Engineer: The target is a class IV adenylate cyclase from the DPANN group, possibly just one domain of it: MKEIEVKILDIDVPELIRKLQELGAEKVFEGEITAVFFDFPSDQLEKEGKSLRVRKLGEKVELCLKGKKEKSRFKVREELEVTTNNFEDTLAIFEKLRFKKRFEGRKRRESYQLNKIKIEIDTYPGIPTFFEVEAPSEEEVVETVKKLGFTEEQMSNISVKELFRIYNKKYE

The starting design is an 80-residue minibinder: MELSVETRVRLFRRFFDAEIRFLRLVKNLTPENKPERRALADEMKEILILLFGGEDYAKISSSDSGLGNMLDYYTERYVD

Here is the predicted structure of the unmutated complex.
Amino acid sequence: MKEIEVKILDIDVPELIRKLQELGAEKVFEGEITAVFFDFPSDQLEKEGKSLRVRKLGEKVELCLKGKKEKSRFKVREELEVTTNNFEDTLAIFEKLRFKKRFEGRKRRESYQLNKIKIEIDTYPGIPTFFEVEAPSEEEVVETVKKLGFTEEQMSNISVKELFRIYNKKYE
Amino acid sequence: MELSVETRVRLFRRFFDAEIRFLRLVKNLTPENKPERRALADEMKEILILLFGGEDYAKISSSDSGLGNMLDYYTERYVD
């Protein structure tokens, strides 16, 4: 399954939410997300451009393996995702298998669903709030971005790692 | 000696402005605007090197870099 998405930066959050409501989008989640990324001690996943993430969203726990990003204007990569029923034990399983933690972080997310389209409003510490549009096709991503009041040129393929590299004071 | 957050944000905004100008040229490709497309792509590349400093551009544009992958995509299709 391929994930197709873009980010839109520099947003007016209340205005975005009003537009989502006008379009009939349904709010499906709001809360803090804790995520832990694992790799082999050899850094094999990073070398292959892959990521392994365990994430807690309210009571839900997700385990996700993301494939190598395609060269694209959009964020496009294969994704395998399953749920588990215990965040701590899921983390412990990987740790006992001698995986290492590469990153652990928290963000606040407000999620909307508009038909097959997901809109995620994300706030990380130190990074201005942005949103993501994920859809089954590139055309649907562009159409949605425009309906929300943004231009195609405002779409970005920037990664969260890059955003932290730009905004986080620990890189001074 | 890492750049300040303020400087990195300013460089990122310059990158984003250059990308917007580049994409506007792409909507109306002509031989006459090719030098400008190349200049904007070069500016974007230089900014990525400054932002992620101390590393070869090739390492910056690794498979995990969103901005690097995007710039490579643009360069291959609209500049080279």

How does it sit?

Analyst: All structures and outcomes here are computed predictions, untested by experiment. In binder helix 1, R8 hydrogen-bonds to the backbone of target R165, I166, N168 and Y171, while F12 rests against target L9, I158 and I166. F52, in helix 2, meets target E162 and R165. Binder S65, G66 and L67 hydrogen-bond to target E162, and helix 4 continues along the target loop from K71 to R73.

Engineer: Binder E55, in a loop, has no lasting target contact, and M70, in helix 4, grazes target S72 and N157. Categorise E55->D + M70->W: affinity-enhancing, affinity-reducing or affinity-neutral.

Analyst: Affinity-enhancing, as predicted, so this mutant becomes the running best. W70 lies against target R73 and N157, and binder D64 settles against target K69, though binder L23 leaves R73. D55 stays out of contact. The broad indole ring may cover this surface better, but neither substitution is tested alone.

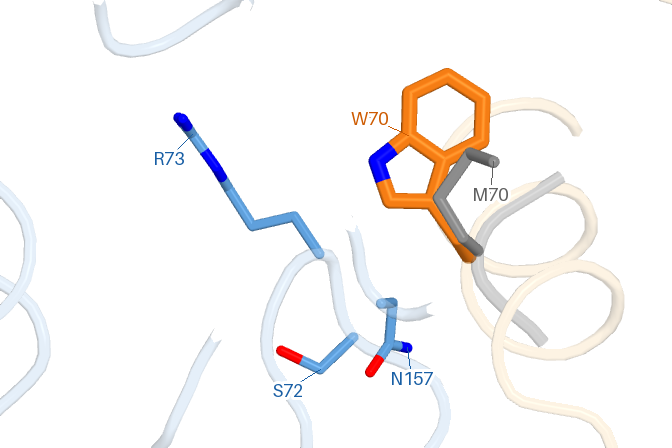
M70->W, with the old side chain gray, the new one orange, and target S72, R73 and N157 blue. Only one of the repeated predictions is pictured each time, with dashes for its possible hydrogen bonds; the description keeps to bonds found in a majority of the models.

Engineer: Binder G66, in helix 4, bonds through its backbone to target N157 and E162. How does G66->S fare against the running best?

Analyst: About equally in the predictions, so glycine stays. Serine adds hydrogen bonds to target K69 and the N157 backbone, and touches I158. Salt bridges from binder D64 to target R77 and binder E76 to target K71 disappear, perhaps cancelling the gain.

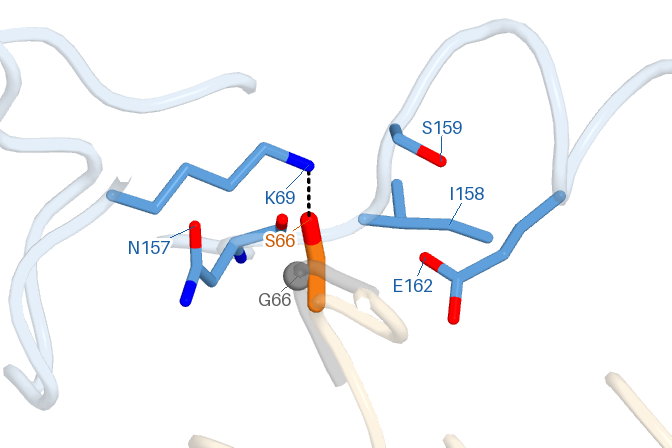
G66->S beside target K69, N157, I158, S159 and E162.

Engineer: In helix 4, D72 leans on target K71, and Y74 on target R73. Tell me what D72->E + Y74->L does to affinity.

Analyst: It lowers predicted affinity. E72 forms a salt bridge with K71, but L74 loses hold of the target, and binder E2, F16 and D64 shed some packing. Removing the aromatic ring from beside the arginine may cost more than the new charge pair returns.

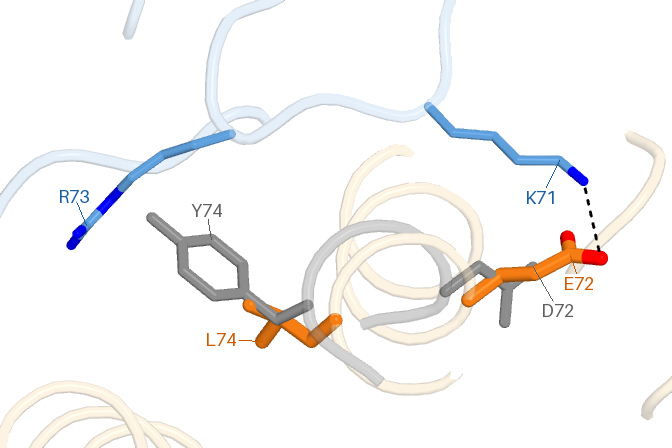
D72->E + Y74->L with target K71 and R73.

Engineer: E19, in helix 1, only brushes target M155. Does E19->Q reduce affinity?

Analyst: No, it raises computed affinity and joins the running best. Q19 hydrogen-bonds to the backbone of target E153 and M155. The likely reason is that an amide can donate hydrogen bonds to backbone carbonyls, which a charged glutamate cannot. Removing a negative charge near E153 may also help.

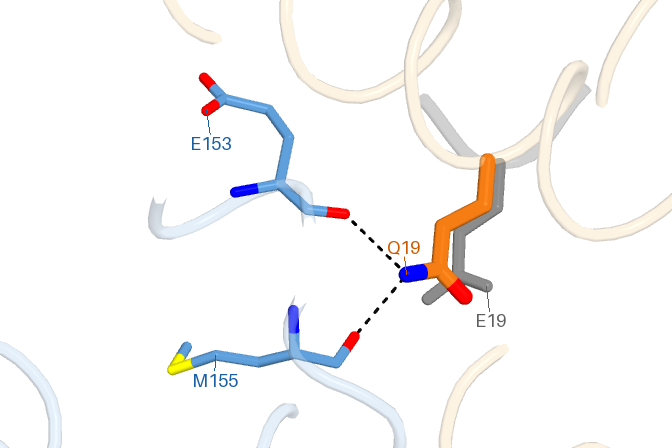
E19->Q with target E153 and M155.

Engineer: F16, in helix 1, touches target Q154, while binder W70 covers target R73 and N157. F16->R + W70->M: good idea or bad idea for binding?

Analyst: Neither, really. Modelled binding holds steady, and the running best stands. R16 touches target L9 and pairs with target D10, but binder R13 loses its own bridge to D10, which looks like a trade. M70 still meets R73. This also cautions against treating W70 as essential.

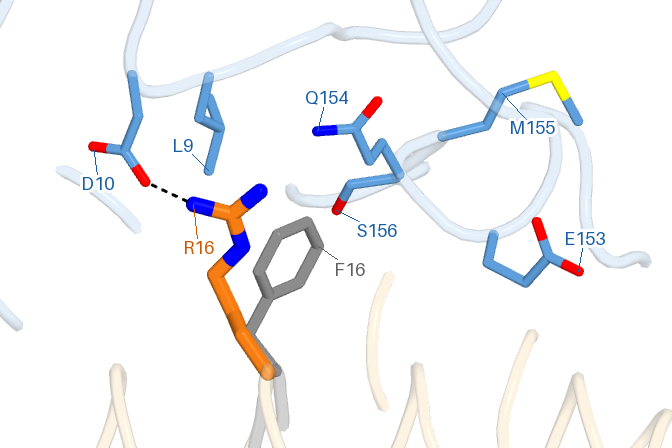
F16->R near target L9, D10 and Q154.

Engineer: I20, in helix 1, rests on target E153, and binder Y74 on target R73. State whether I20->R + Y74->L is favourable or unfavourable for binding.

Analyst: Strongly unfavourable, by prediction. R20 still lies against E153 but gains no salt bridge, and L74 again lets go. Binder Q19 loses its backbone partners, and W70 shifts from target N157 to S72. Disturbing both helices at once may explain the large drop.

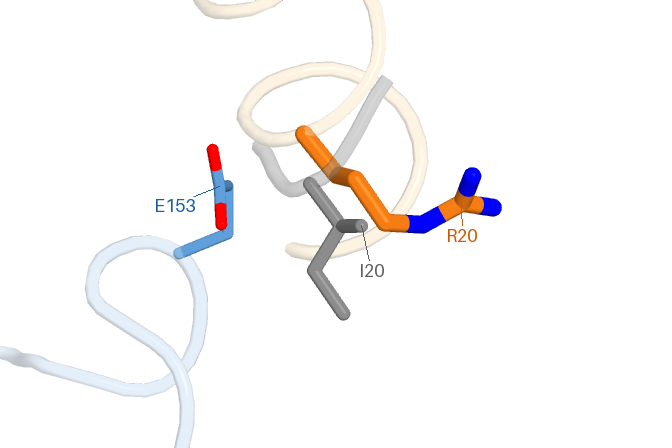
I20->R beside target E153.

Engineer: Binder I20 sits on target E153, and N69, in helix 4, skims target K69 through S72. How would you categorise I20->K + N69->Y?

Analyst: Affinity-reducing, as modelled. Y69 settles against target K69 and K71, and K20 stays on E153, but binder Q19 loses its bond to the E153 backbone. Long basic side chains at position 20 may unsettle their neighbour, although neither lysine nor arginine appears alone.

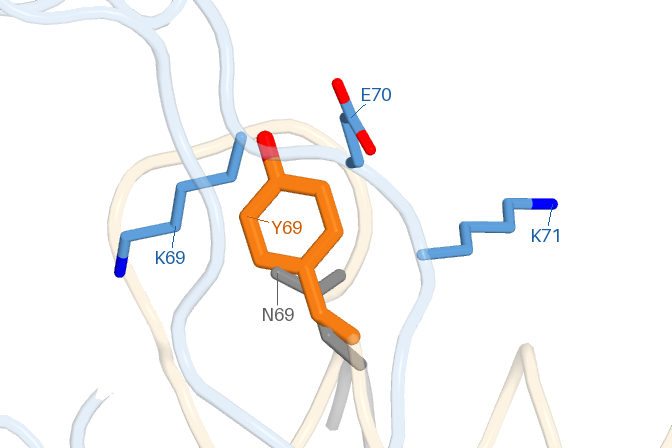
N69->Y with target K69, E70 and K71.

Engineer: With Q19 in place, binder G66 has a backbone bond to target E162. Briefly, how does G66->S fare in this setting?

Analyst: About equally in predicted binding, so it is not kept. Serine again bonds to target K69 and the N157 backbone and nestles against I158, while binder D72 gains a bridge to target K71. The new polar contacts may merely repay the cost of displacing water.

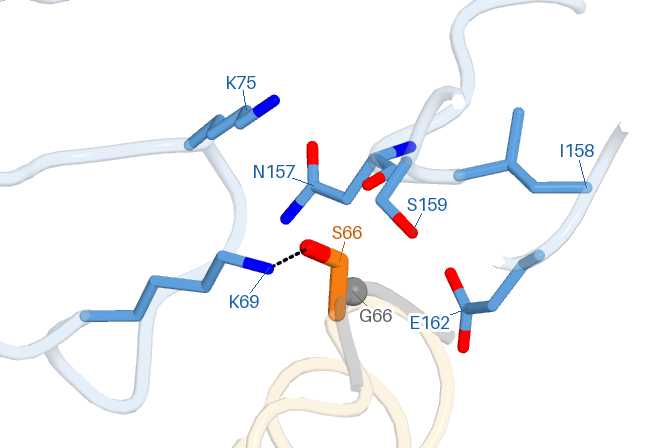
G66->S among target K69, K75, N157, I158, S159 and E162.

Engineer: S62, in helix 3, makes no persistent target contact. Tell me what S62->G does to affinity.

Analyst: It leaves predicted affinity about unchanged, and serine stays. Glycine makes no lasting contact either, suggesting that this side chain contributes little.

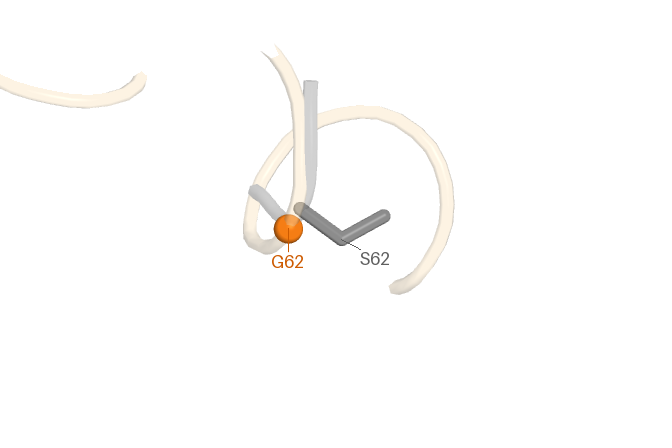
S62->G, with no target residue close enough to draw.

Engineer: Its binder neighbour S61 also lacks a stable contact. Does S61->N reduce affinity?

Analyst: Yes, it is predicted to. N61 remains off the target, while binder D64 and D72 gain salt bridges to target K161 and K71, respectively. The contacts do not explain the decline.

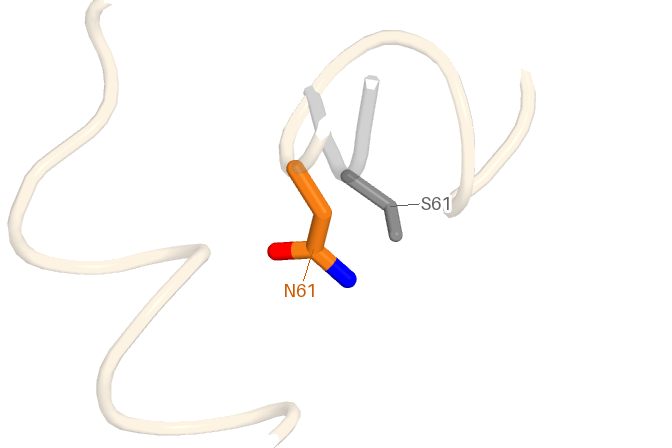
S61->N, with no target residue within drawing range.

Engineer: In helix 4, L67 lies against target I158 and E162, with a backbone bond to the latter, and Y73 spans target K71, S72 and R73. Is L67->H + Y73->S a good or bad idea for binding?

Analyst: Bad idea; predicted binding drops sharply. The mutant cannot be placed reliably on the target, so its contacts are unknown. Making a hydrophobic contact polar while removing an aromatic ring plausibly undermines helix 4, but the effects cannot be separated.

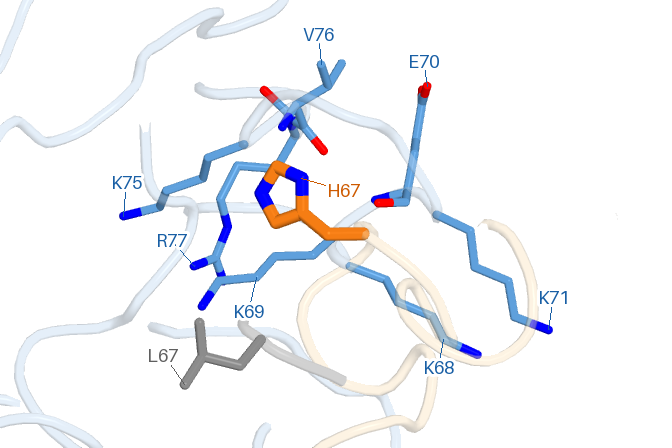
L67->H laid onto the earlier design's pose, near target K68, K69, K71 and R77.

Engineer: Binder F52 meets target E162, R165 and I166, and binder D72 touches target K71. Is F52->W + D72->E favourable or unfavourable?

Analyst: Unfavourable for computed binding. W52 only grazes E162 and R165. E72 bridges to K71 as binder E76 loses that pairing, and binder Q19 loses its hydrogen bonds. Tryptophan may be too bulky to sit as phenylalanine does, while the new bridge seems only to replace an old one.

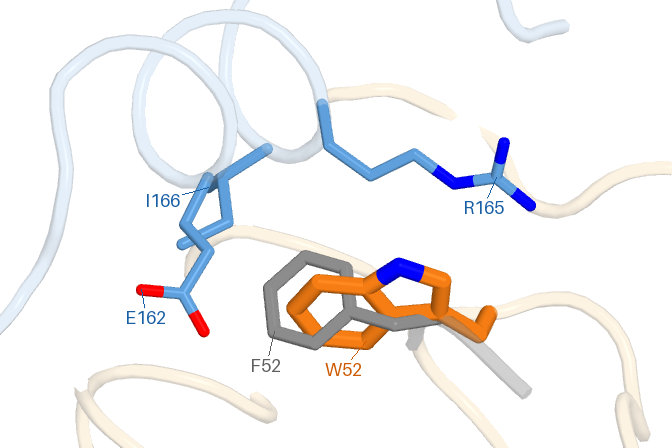
F52->W with target E162, R165 and I166.

Engineer: Binder R8 bonds to the backbone near the target's C-terminus, and binder L67 contacts target I158 and E162. Categorise R8->Y + L67->W.

Analyst: Severely affinity-reducing, by prediction. No dependable binding arrangement emerges. Tyrosine cannot reproduce arginine's fan of hydrogen bonds, and tryptophan may crowd the leucine site; either or both could be responsible.

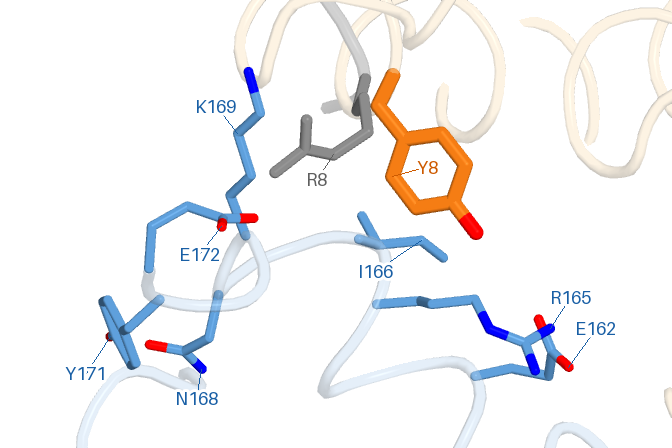
R8->Y near target R165, I166, N168 and Y171.

Engineer: Binder F12 covers target L9, I158 and I166. Binder D64, in a loop, has salt bridges to target K69 and R77, plus a backbone bond to K69. How does F12->V + D64->W fare?

Analyst: Worse than the running best in the predictions. V12 reaches only I166. W64 keeps the backbone bond but exchanges the bridges for packing against target K161, E162 and R165. Binder F16 picks up target L9, while binder E2 and V5 release target E172. An underfilled hydrophobic patch and lost charge pairing could both contribute.

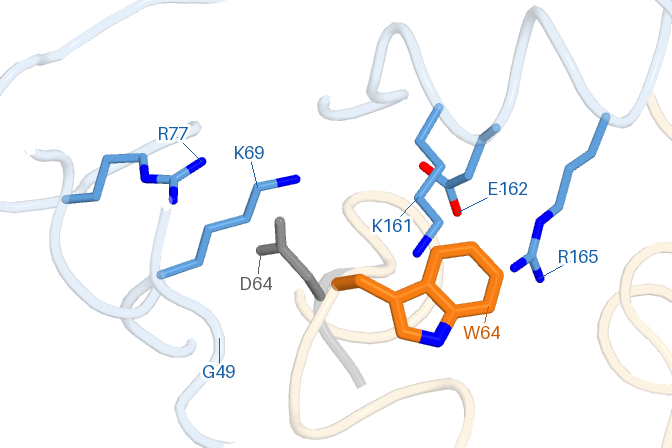
D64->W among target K69, R77, K161, E162 and R165.

Engineer: Binder G66 holds target E162 through its backbone. Tell me what G66->Y does to affinity.

Analyst: It lowers modelled affinity. Y66 contacts target K69, K75, R77, N157 and S159, with hydrogen bonds to R77 and N157. However, binder Q19 loses its bonds and binder Y73 leaves target R73. Since serine is tolerated here, the larger ring may be nudging the binder out of position.

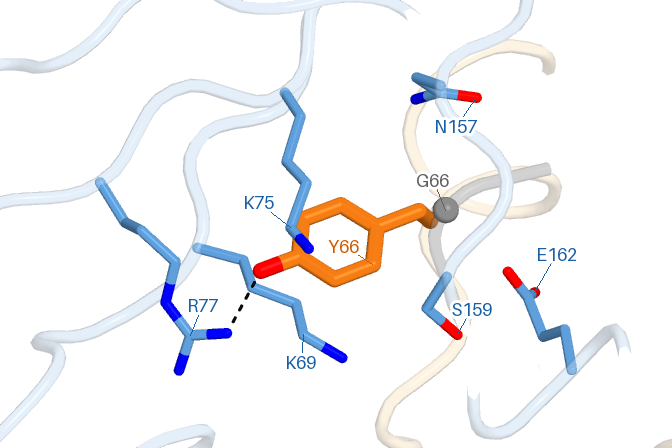
G66->Y with target K69, K75, R77, N157, S159 and E162.

Engineer: Which design is best overall?

Analyst: The one carrying E19->Q + E55->D + M70->W, predicted to bind far better than the start, with a confidently modelled interface: MELSVETRVRLFRRFFDAQIRFLRLVKNLTPENKPERRALADEMKEILILLFGGDDYAKISSSDSGLGNWLDYYTERYVD

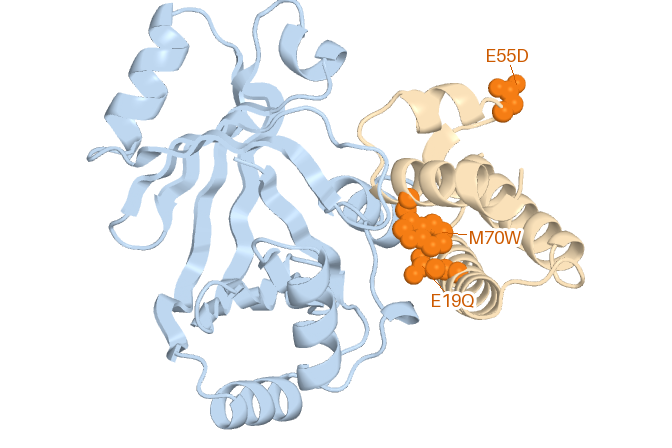
The final complex, with the target pale blue, the binder pale orange, and side chains that differ from the start as orange spheres.

Engineer: What does this target want from a binder?

Analyst: The predictions favour an amide at binder position 19, facing the backbone of target E153 and M155; that is the only gain traced to a single substitution. They also favour keeping binder R8 for backbone hydrogen bonds, and F12, F52 and L67 for hydrophobic packing around target I158 and I166. Aromatics at binder 70, 73 and 74 suit the loop around target R73, although methionine at 70 may serve, and binder D64 complements target K69 and R77. Those preferences rest on paired substitutions, so they are less certain.

Keep binder position 66 small and retain S61. Be wary of basic residues at 20, extra bulk at 52 or 67, and smaller side chains at 12, 73 or 74. Above all, avoid adding contacts at the expense of existing ones: every mutant seen to break a Q19 hydrogen bond is predicted to bind worse.